# Stepwise replacements in a nanobody against Paracoccus glyoxalase

Target, glyoxalase from Paracoccus: MPLRLDHLHIYATDPEASAAGYLQLGARRVREVTTANGLRIVLDLAGLSLFVEQSPDGSTGIDHLAMASDDLDSDLAAVTAEGGSIIIGPREAGPGLRIAFVELADGQRAEVLQRGIV

Starting nanobody (numbered sequentially, not by an antibody scheme): DVQLVESGGGLVQAGGSLRVSCAASGRTSSINTMGWFRQAPGKEREFVAAISLSSGDLYYADSVKGRFTISRDSAKNTVYLQMNSLKPEDTAVYYCAASEYDYEAGVERPSFYNYWGQGTQVTVSS

Computed backbone of the complex, before any changes:
């Protein structure tokens, strides 16, 4: 099965202003959380969750895509076969949830996760 | 196994304060996150606050930020929720939750938590 989009993690210096932009594109506000770095606004854009979050260091933009996998170990092996590397994990991150962070061959960071593991 | 027991709920006037506690017992060394959720009649359970036991990072629903403070006593495996400036809309059953996992993207979701207390009623009168 091909990987599917799960969520997108976005850093902003002003999460409210950034979220307002995504609302203009049709996103719907789902919830708000204050994190250690400030505000996180969770939006739903056409079924995709957007985490618009206070930047920890002033950086802005997409921090990473997170992709859902039906077979995390196989998908991670495919990433490394294509020249990427595993930065974090694979590790358990919730009931029935395994995650990993990878660096793709061009240096871009992504998260790959598998839900529903018993 | 981990057991969570809440205490400290009650009736309070609007503008008042209340502190609820959650004591964890059992295999508590496996717990990496503890939090509070609440459920008002006819509503879904909603996130209130969480604390990472490994990093100490704190998380708050925006609706309670500045009014509620989560804290812990690591010696007693207890977390507290200090609730100030209470409003009638804070009326709910407050549930303690714990997770074996440390994943900040998940802390506000009920499915992230392995263990739940039975809840303590908080009622804020106008």
């Amino acid at each position: 099965m091909p990987l599917r989009l799960d969520h997108l993690h976005i850093y902003a210096t002003d999460p409210e202003a950034s979220a307002a932009g995504y609302l203009q594109l049709g996103a719907r506000r789902v919830r708000e959380v204050t994190t250690a770095n400030g505000l996180r606004i969770v939006l739903d854009l056409a079924g995709l969750s957007l985490f618009v979050e206070q930047s920890p260091d002033g950086s802005t933009g997409i921090d990473h895509l997170a992709m859902a996998s039906d077979d995390l170990d196989s998908d991670l092996a495919a990433v490394t076969a294509e020249g990427g590397s595993i930065i974090i994990g694979p590790r358990e991150a919730g009931p029935g949830l395994r995650i990993a962070f990878v660096e793709l061959a061009d240096g871009q960071r992504a998260e790959v996760l598998q839900r529903g593991i018993v | 196994d981990v057991q969570l027991v809440e205490s400290g709920g009650g009736l309070v006037q609007a503008g008042g304060s209340l502190r609820v506690s959650c004591a964890a017992s059992g295999r508590t060394s496996s717990i990496n996150t503890m939090g509070w959720f609440r459920q008002a009649p006819g509503k879904e359970r909603e996130f209130v606050a969480a604390i990472s036991l490994s990093s100490g990072d704190l998380y708050y629903a925006d609706s309670v930020k500045g009014r509620f403070t989560i804290s812990r006593d690591s010696a007693k495996n207890t977390v507290y929720l200090q609730m100030n400036s209470l409003k009638p809309e804070d009326t709910a059953v407050y549930y303690c939750a714990a997770s074996e996992y440390d994943y900040e993207a998940g802390v506000e979701r009920p499915s992230f938590y392995n263990y739940w207390g039975q809840g303590t009623q908080v009622t804020v009168s106008s």

All structures and effects below come from prediction rather than measurement, and real binding may differ.

## 1. E108D

E108D, in CDR3, is predicted to be advantageous. The glutamate forms salt bridges with target R31 and R40. The shorter aspartate keeps only the R31 bridge but still rests against R31 and V33, while binder R109 gains contact with R31. These contacts do not clearly explain the gain. The variant becomes the parent.

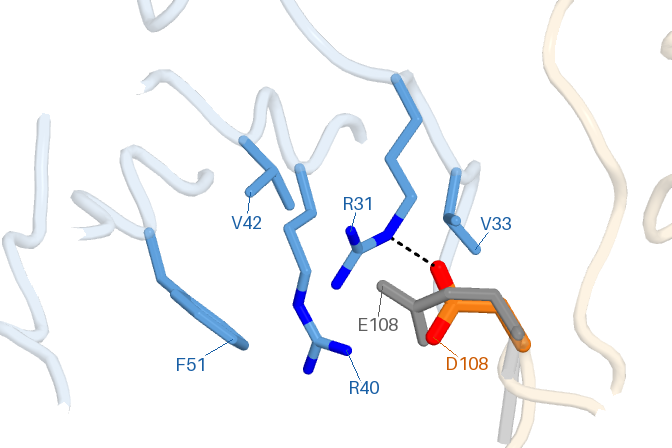
E108D near target R31, V33 and R40, with the old side chain gray, the new one orange and target residues blue. These views use one predicted model apiece and draw its polar contacts as dashes; the discussion ignores those that don't recur across predictions.

## 2. Y59M and A105P

Together, Y59M and A105P have a strongly negative predicted effect. In the parent, Y59 of CDR2 lies against target T35, and A105 of CDR3 grazes target R40 and F51. The variant cannot be placed reliably, so neither replacement can be singled out, and the parent stays.

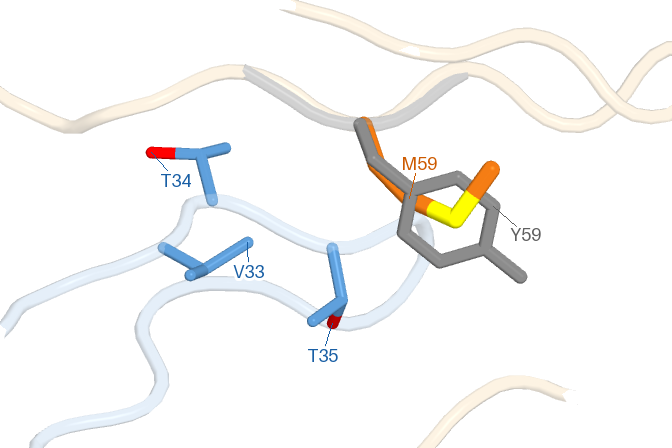
Y59M overlaid on the parent's pose, near target V33, T34 and T35.

## 3. E104P and F112W

The CDR3 pair E104P and F112W is predicted to be severely damaging. Proline removes the salt bridge from E104 to target R40, and tryptophan enlarges a residue that only brushes target A93, G94 and P95. Either could account for the uncertain binding mode, and both are discarded.

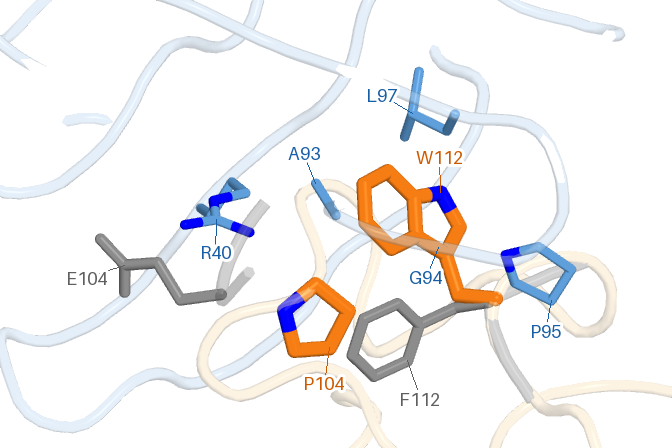
E104P and F112W overlaid on the parent's pose, near target R40 and A93 to P95.

## 4. Y103A and S111Y

For Y103A with S111Y, both in CDR3, the predicted effect is sharply negative. Y103 sits against target A93, L97 and I99 and hydrogen-bonds to target E111, whereas binder S111 hardly reaches target P95. No dependable complex emerges. Losing the tyrosine is a plausible cause, though the added bulk may contribute.

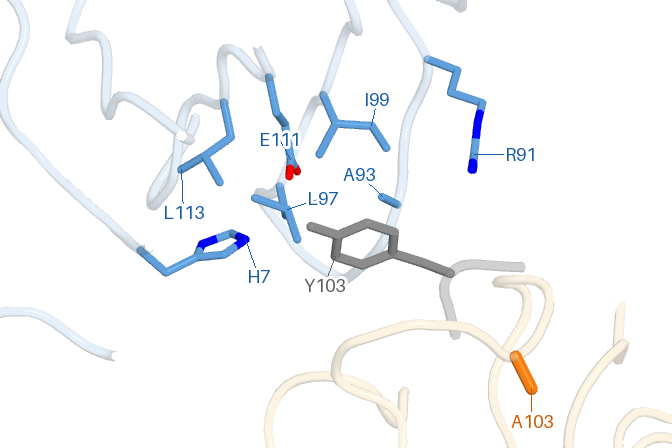
Y103A overlaid on the parent's pose, near target A93, L97, I99 and E111.

## 5. A105P and G106E

Combining A105P and G106E in CDR3 is predicted to be advantageous. P105 contacts target H7 and F51, where alanine offered only a light touch on R40 and F51. G106 has no stable partner, but E106 lies along target L97 and forms a salt bridge with R115. Proline may also stiffen the loop, although the two contributions cannot be separated.

The pose shifts as well. Binder D57 moves from target A36 to T35, Y59 moves from T35 to V33, and framework F47 leaves V33. Binder L58 gains a main-chain hydrogen bond with target T34. This variant is the new parent.

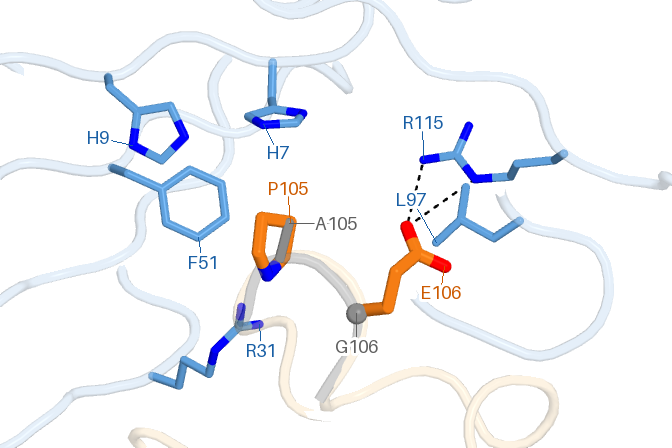
A105P and G106E near target H7, F51, L97 and R115, with the old binder overlaid on the new pose.

## 6. E106L

E106L alone is predicted to be highly damaging. Leucine could in principle touch target L97, as glutamate does, but cannot pair with R115. The placement becomes unreliable, suggesting that hydrophobic contact is not enough here. E106 is retained.

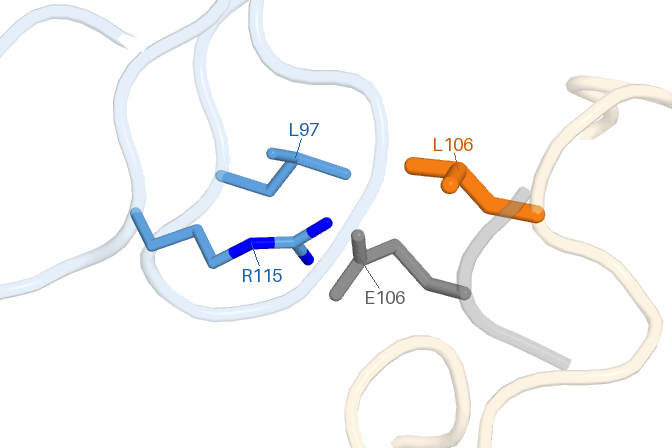
E106L beside target L97 and R115.

## 7. Y103N and R109D

A large negative effect is predicted for Y103N with R109D. Aspartate removes a positive CDR3 charge near target R115, which looks helpful in principle. Asparagine, however, lacks the ring that covers target A93, L97 and I99 and may not reach E111. The binder's position is unresolved, and the pair is dropped.

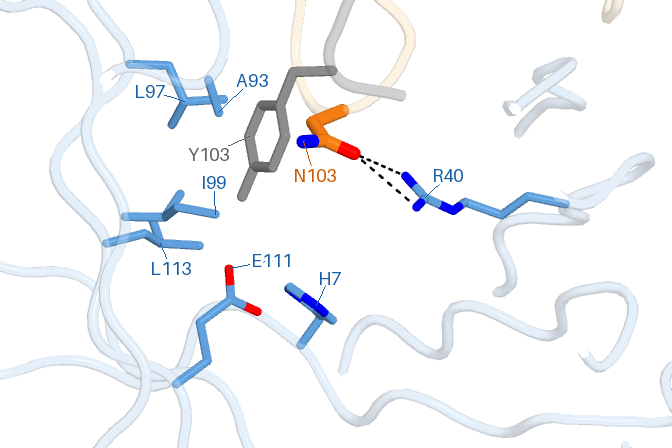
Y103N near target A93, L97, I99 and E111.

## 8. L58N and Y103I

L58N with Y103I is predicted to be very damaging. L58, in CDR2, bonds to target T34 through its main chain, which asparagine could also do. Isoleucine is hydrophobic but has neither tyrosine's reach nor its hydroxyl for target E111. Position 103 is therefore the likelier source of the uncertain pose, though it is not isolated.

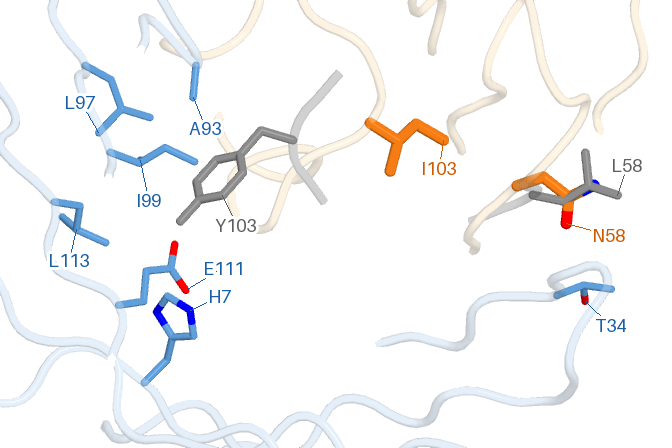
Y103I and L58N overlaid on the parent's pose, near target T34, L97, I99 and E111.

## 9. Y59M and R109K

The predicted effect of Y59M with R109K is positive. Methionine contacts target V33 just as tyrosine does, and lysine, like arginine, leaves a positive charge near target R115. The unchanged contacts do not explain the gain. Y59M and A105P, damaging together at step 2, now coexist in a design carrying E106, so their effect apparently depends on context. Both new replacements pass into the parent.

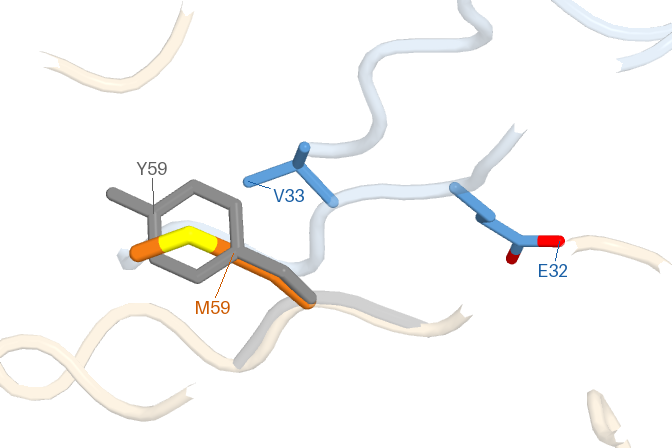
Y59M beside target E32 and V33.

## 10. L58V and Y103F

Pairing L58V with Y103F gives a strongly negative prediction. Valine can still offer a main chain to target T34, and phenylalanine keeps a ring for A93, L97 and I99, yet no trustworthy pose results. The missing hydroxyl for target E111 may be decisive, although β-branching at position 58 could also matter. Neither is kept.

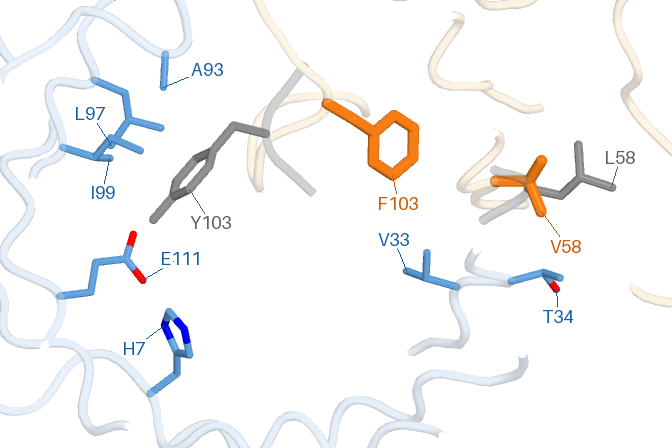
Y103F and L58V near target T34, L97, I99 and E111.

## 11. E106R

E106R is predicted to be severely damaging. It exchanges the salt-bridge partner of target R115 for a like charge, and the model no longer settles on a complex. Together with E106L, this points to a need for negative charge at this position.

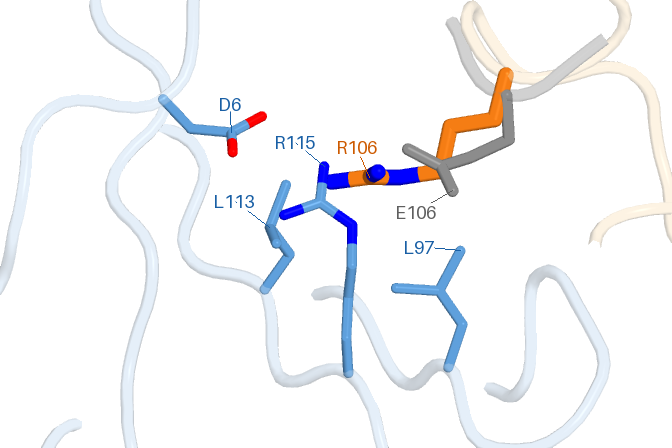
E106R overlaid on the parent's pose, near target L97 and R115.

## 12. Y101P

For Y101P, in CDR3, the predicted effect is heavily negative. Y101 lies along target E92, A93, G94 and P95 and hydrogen-bonds to E92. Proline offers much less surface and restricts the backbone, either of which could explain the ill-defined pose. The parent is unchanged.

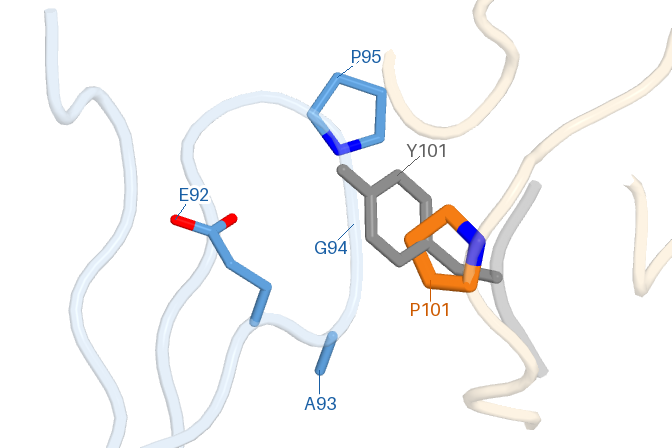
Y101P beside target E92 to P95.

## 13. D57R and Y101L

D57R with Y101L is predicted to be highly damaging. D57, in CDR2, touches target V33 and T35, and arginine there adds bulk and reverses the charge. Leucine lacks the flat, hydrogen-bonding side chain that Y101 presents to target E92 to P95. The docking is uncertain and the cause could be either, so both are discarded.

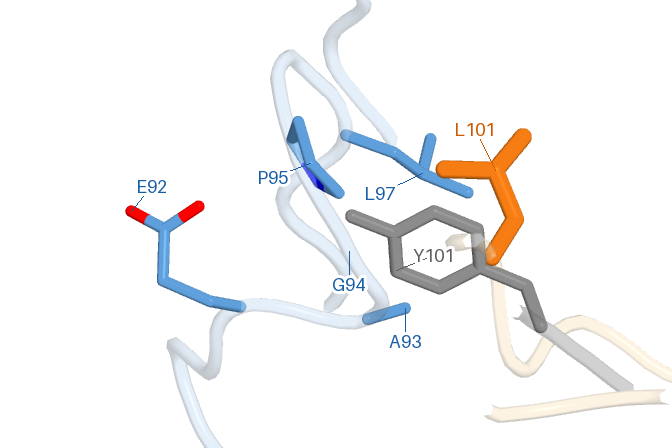
Y101L near target E92 to P95 and L97.

## 14. D108E

The reversion D108E is predicted to be tolerated, with essentially no change. Glutamate keeps the salt bridge to target R31 but loses aspartate's close packing against it. Either acid seems to serve in this background, so the gain at step 1 may depend on context. D108 stays.

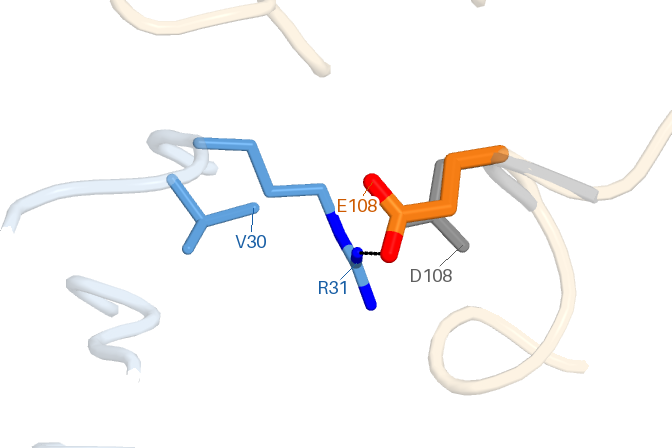
D108E beside target V30 and R31.

## 15. E104S

A strongly negative effect is predicted for E104S. In the parent, E104 bridges target R31 and R40, makes a backbone hydrogen bond to R31, and contacts V33 and F51. Serine is short and neutral, and the pose becomes unreliable, probably through loss of both charge and reach. E104 is retained.

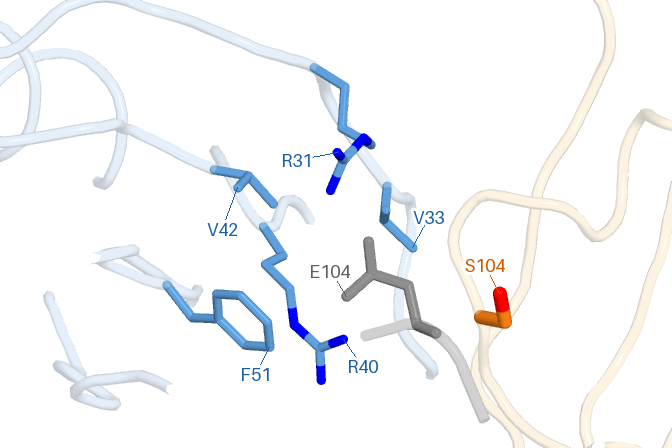
E104S among target R31, V33, R40 and F51.

## 16. Y103M and D108Y

Y103M with D108Y is predicted to be very damaging. Methionine gives up the ring and the hydrogen bond to target E111, while tyrosine at 108 forfeits the salt bridge to target R31. No credible placement remains, and the two losses cannot be weighed separately. The parent stands.

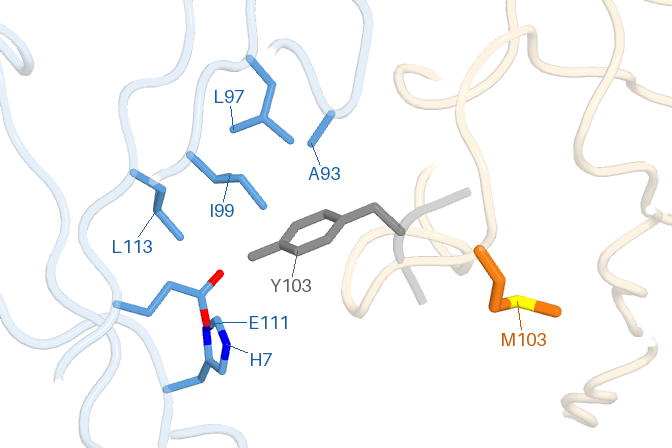
Y103M overlaid on the parent's pose, near target A93, L97, I99 and E111.

## Final design and target preferences

The best design is the step 9 variant, carrying Y59M, A105P, G106E, D108 in place of E108, and R109K. It is predicted to be far better than the start, with a confidently modelled interface.

Final sequence: DVQLVESGGGLVQAGGSLRVSCAASGRTSSINTMGWFRQAPGKEREFVAAISLSSGDLMYADSVKGRFTISRDSAKNTVYLQMNSLKPEDTAVYYCAASEYDYEPEVDKPSFYNYWGQGTQVTVSS

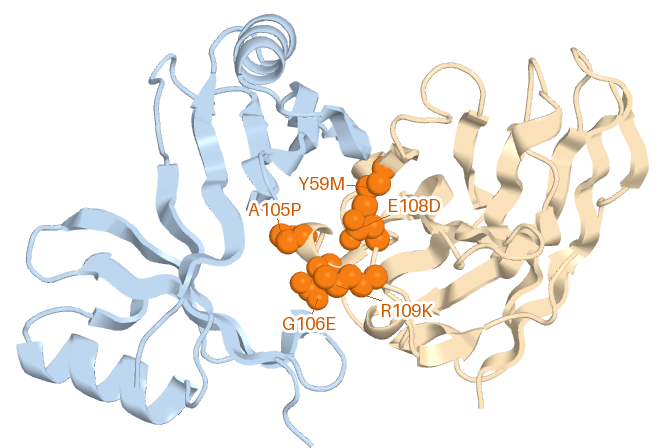
The final complex, with the target pale blue, the binder pale orange and side chains that differ from the start as orange spheres.

The predictions favor an acidic CDR3 facing the target's arginines: glutamate at 104 for R31 and R40, glutamate at 106 for R115, and either acid at 108 for R31. They also favor tyrosine at 101 along target E92 to P95, and at 103 against A93, L97 and I99 with a hydrogen bond to E111. Every variant lacking Y103 fares far worse, although each carries a second replacement. Proline at 105, against target F51, is favored in the company of E106.

Outside CDR3, binder L58, Y60 and D62 make main-chain hydrogen bonds to target T34, E32 and V30, while M59 contacts V33. Binder D62 and K65 add salt bridges to target R29 and E32, though these framework positions are untested.

The predictions argue against removing the negative charge at 104 or 106, placing a positive one at 106, or giving up either CDR3 tyrosine, Y101 or Y103, at the interface.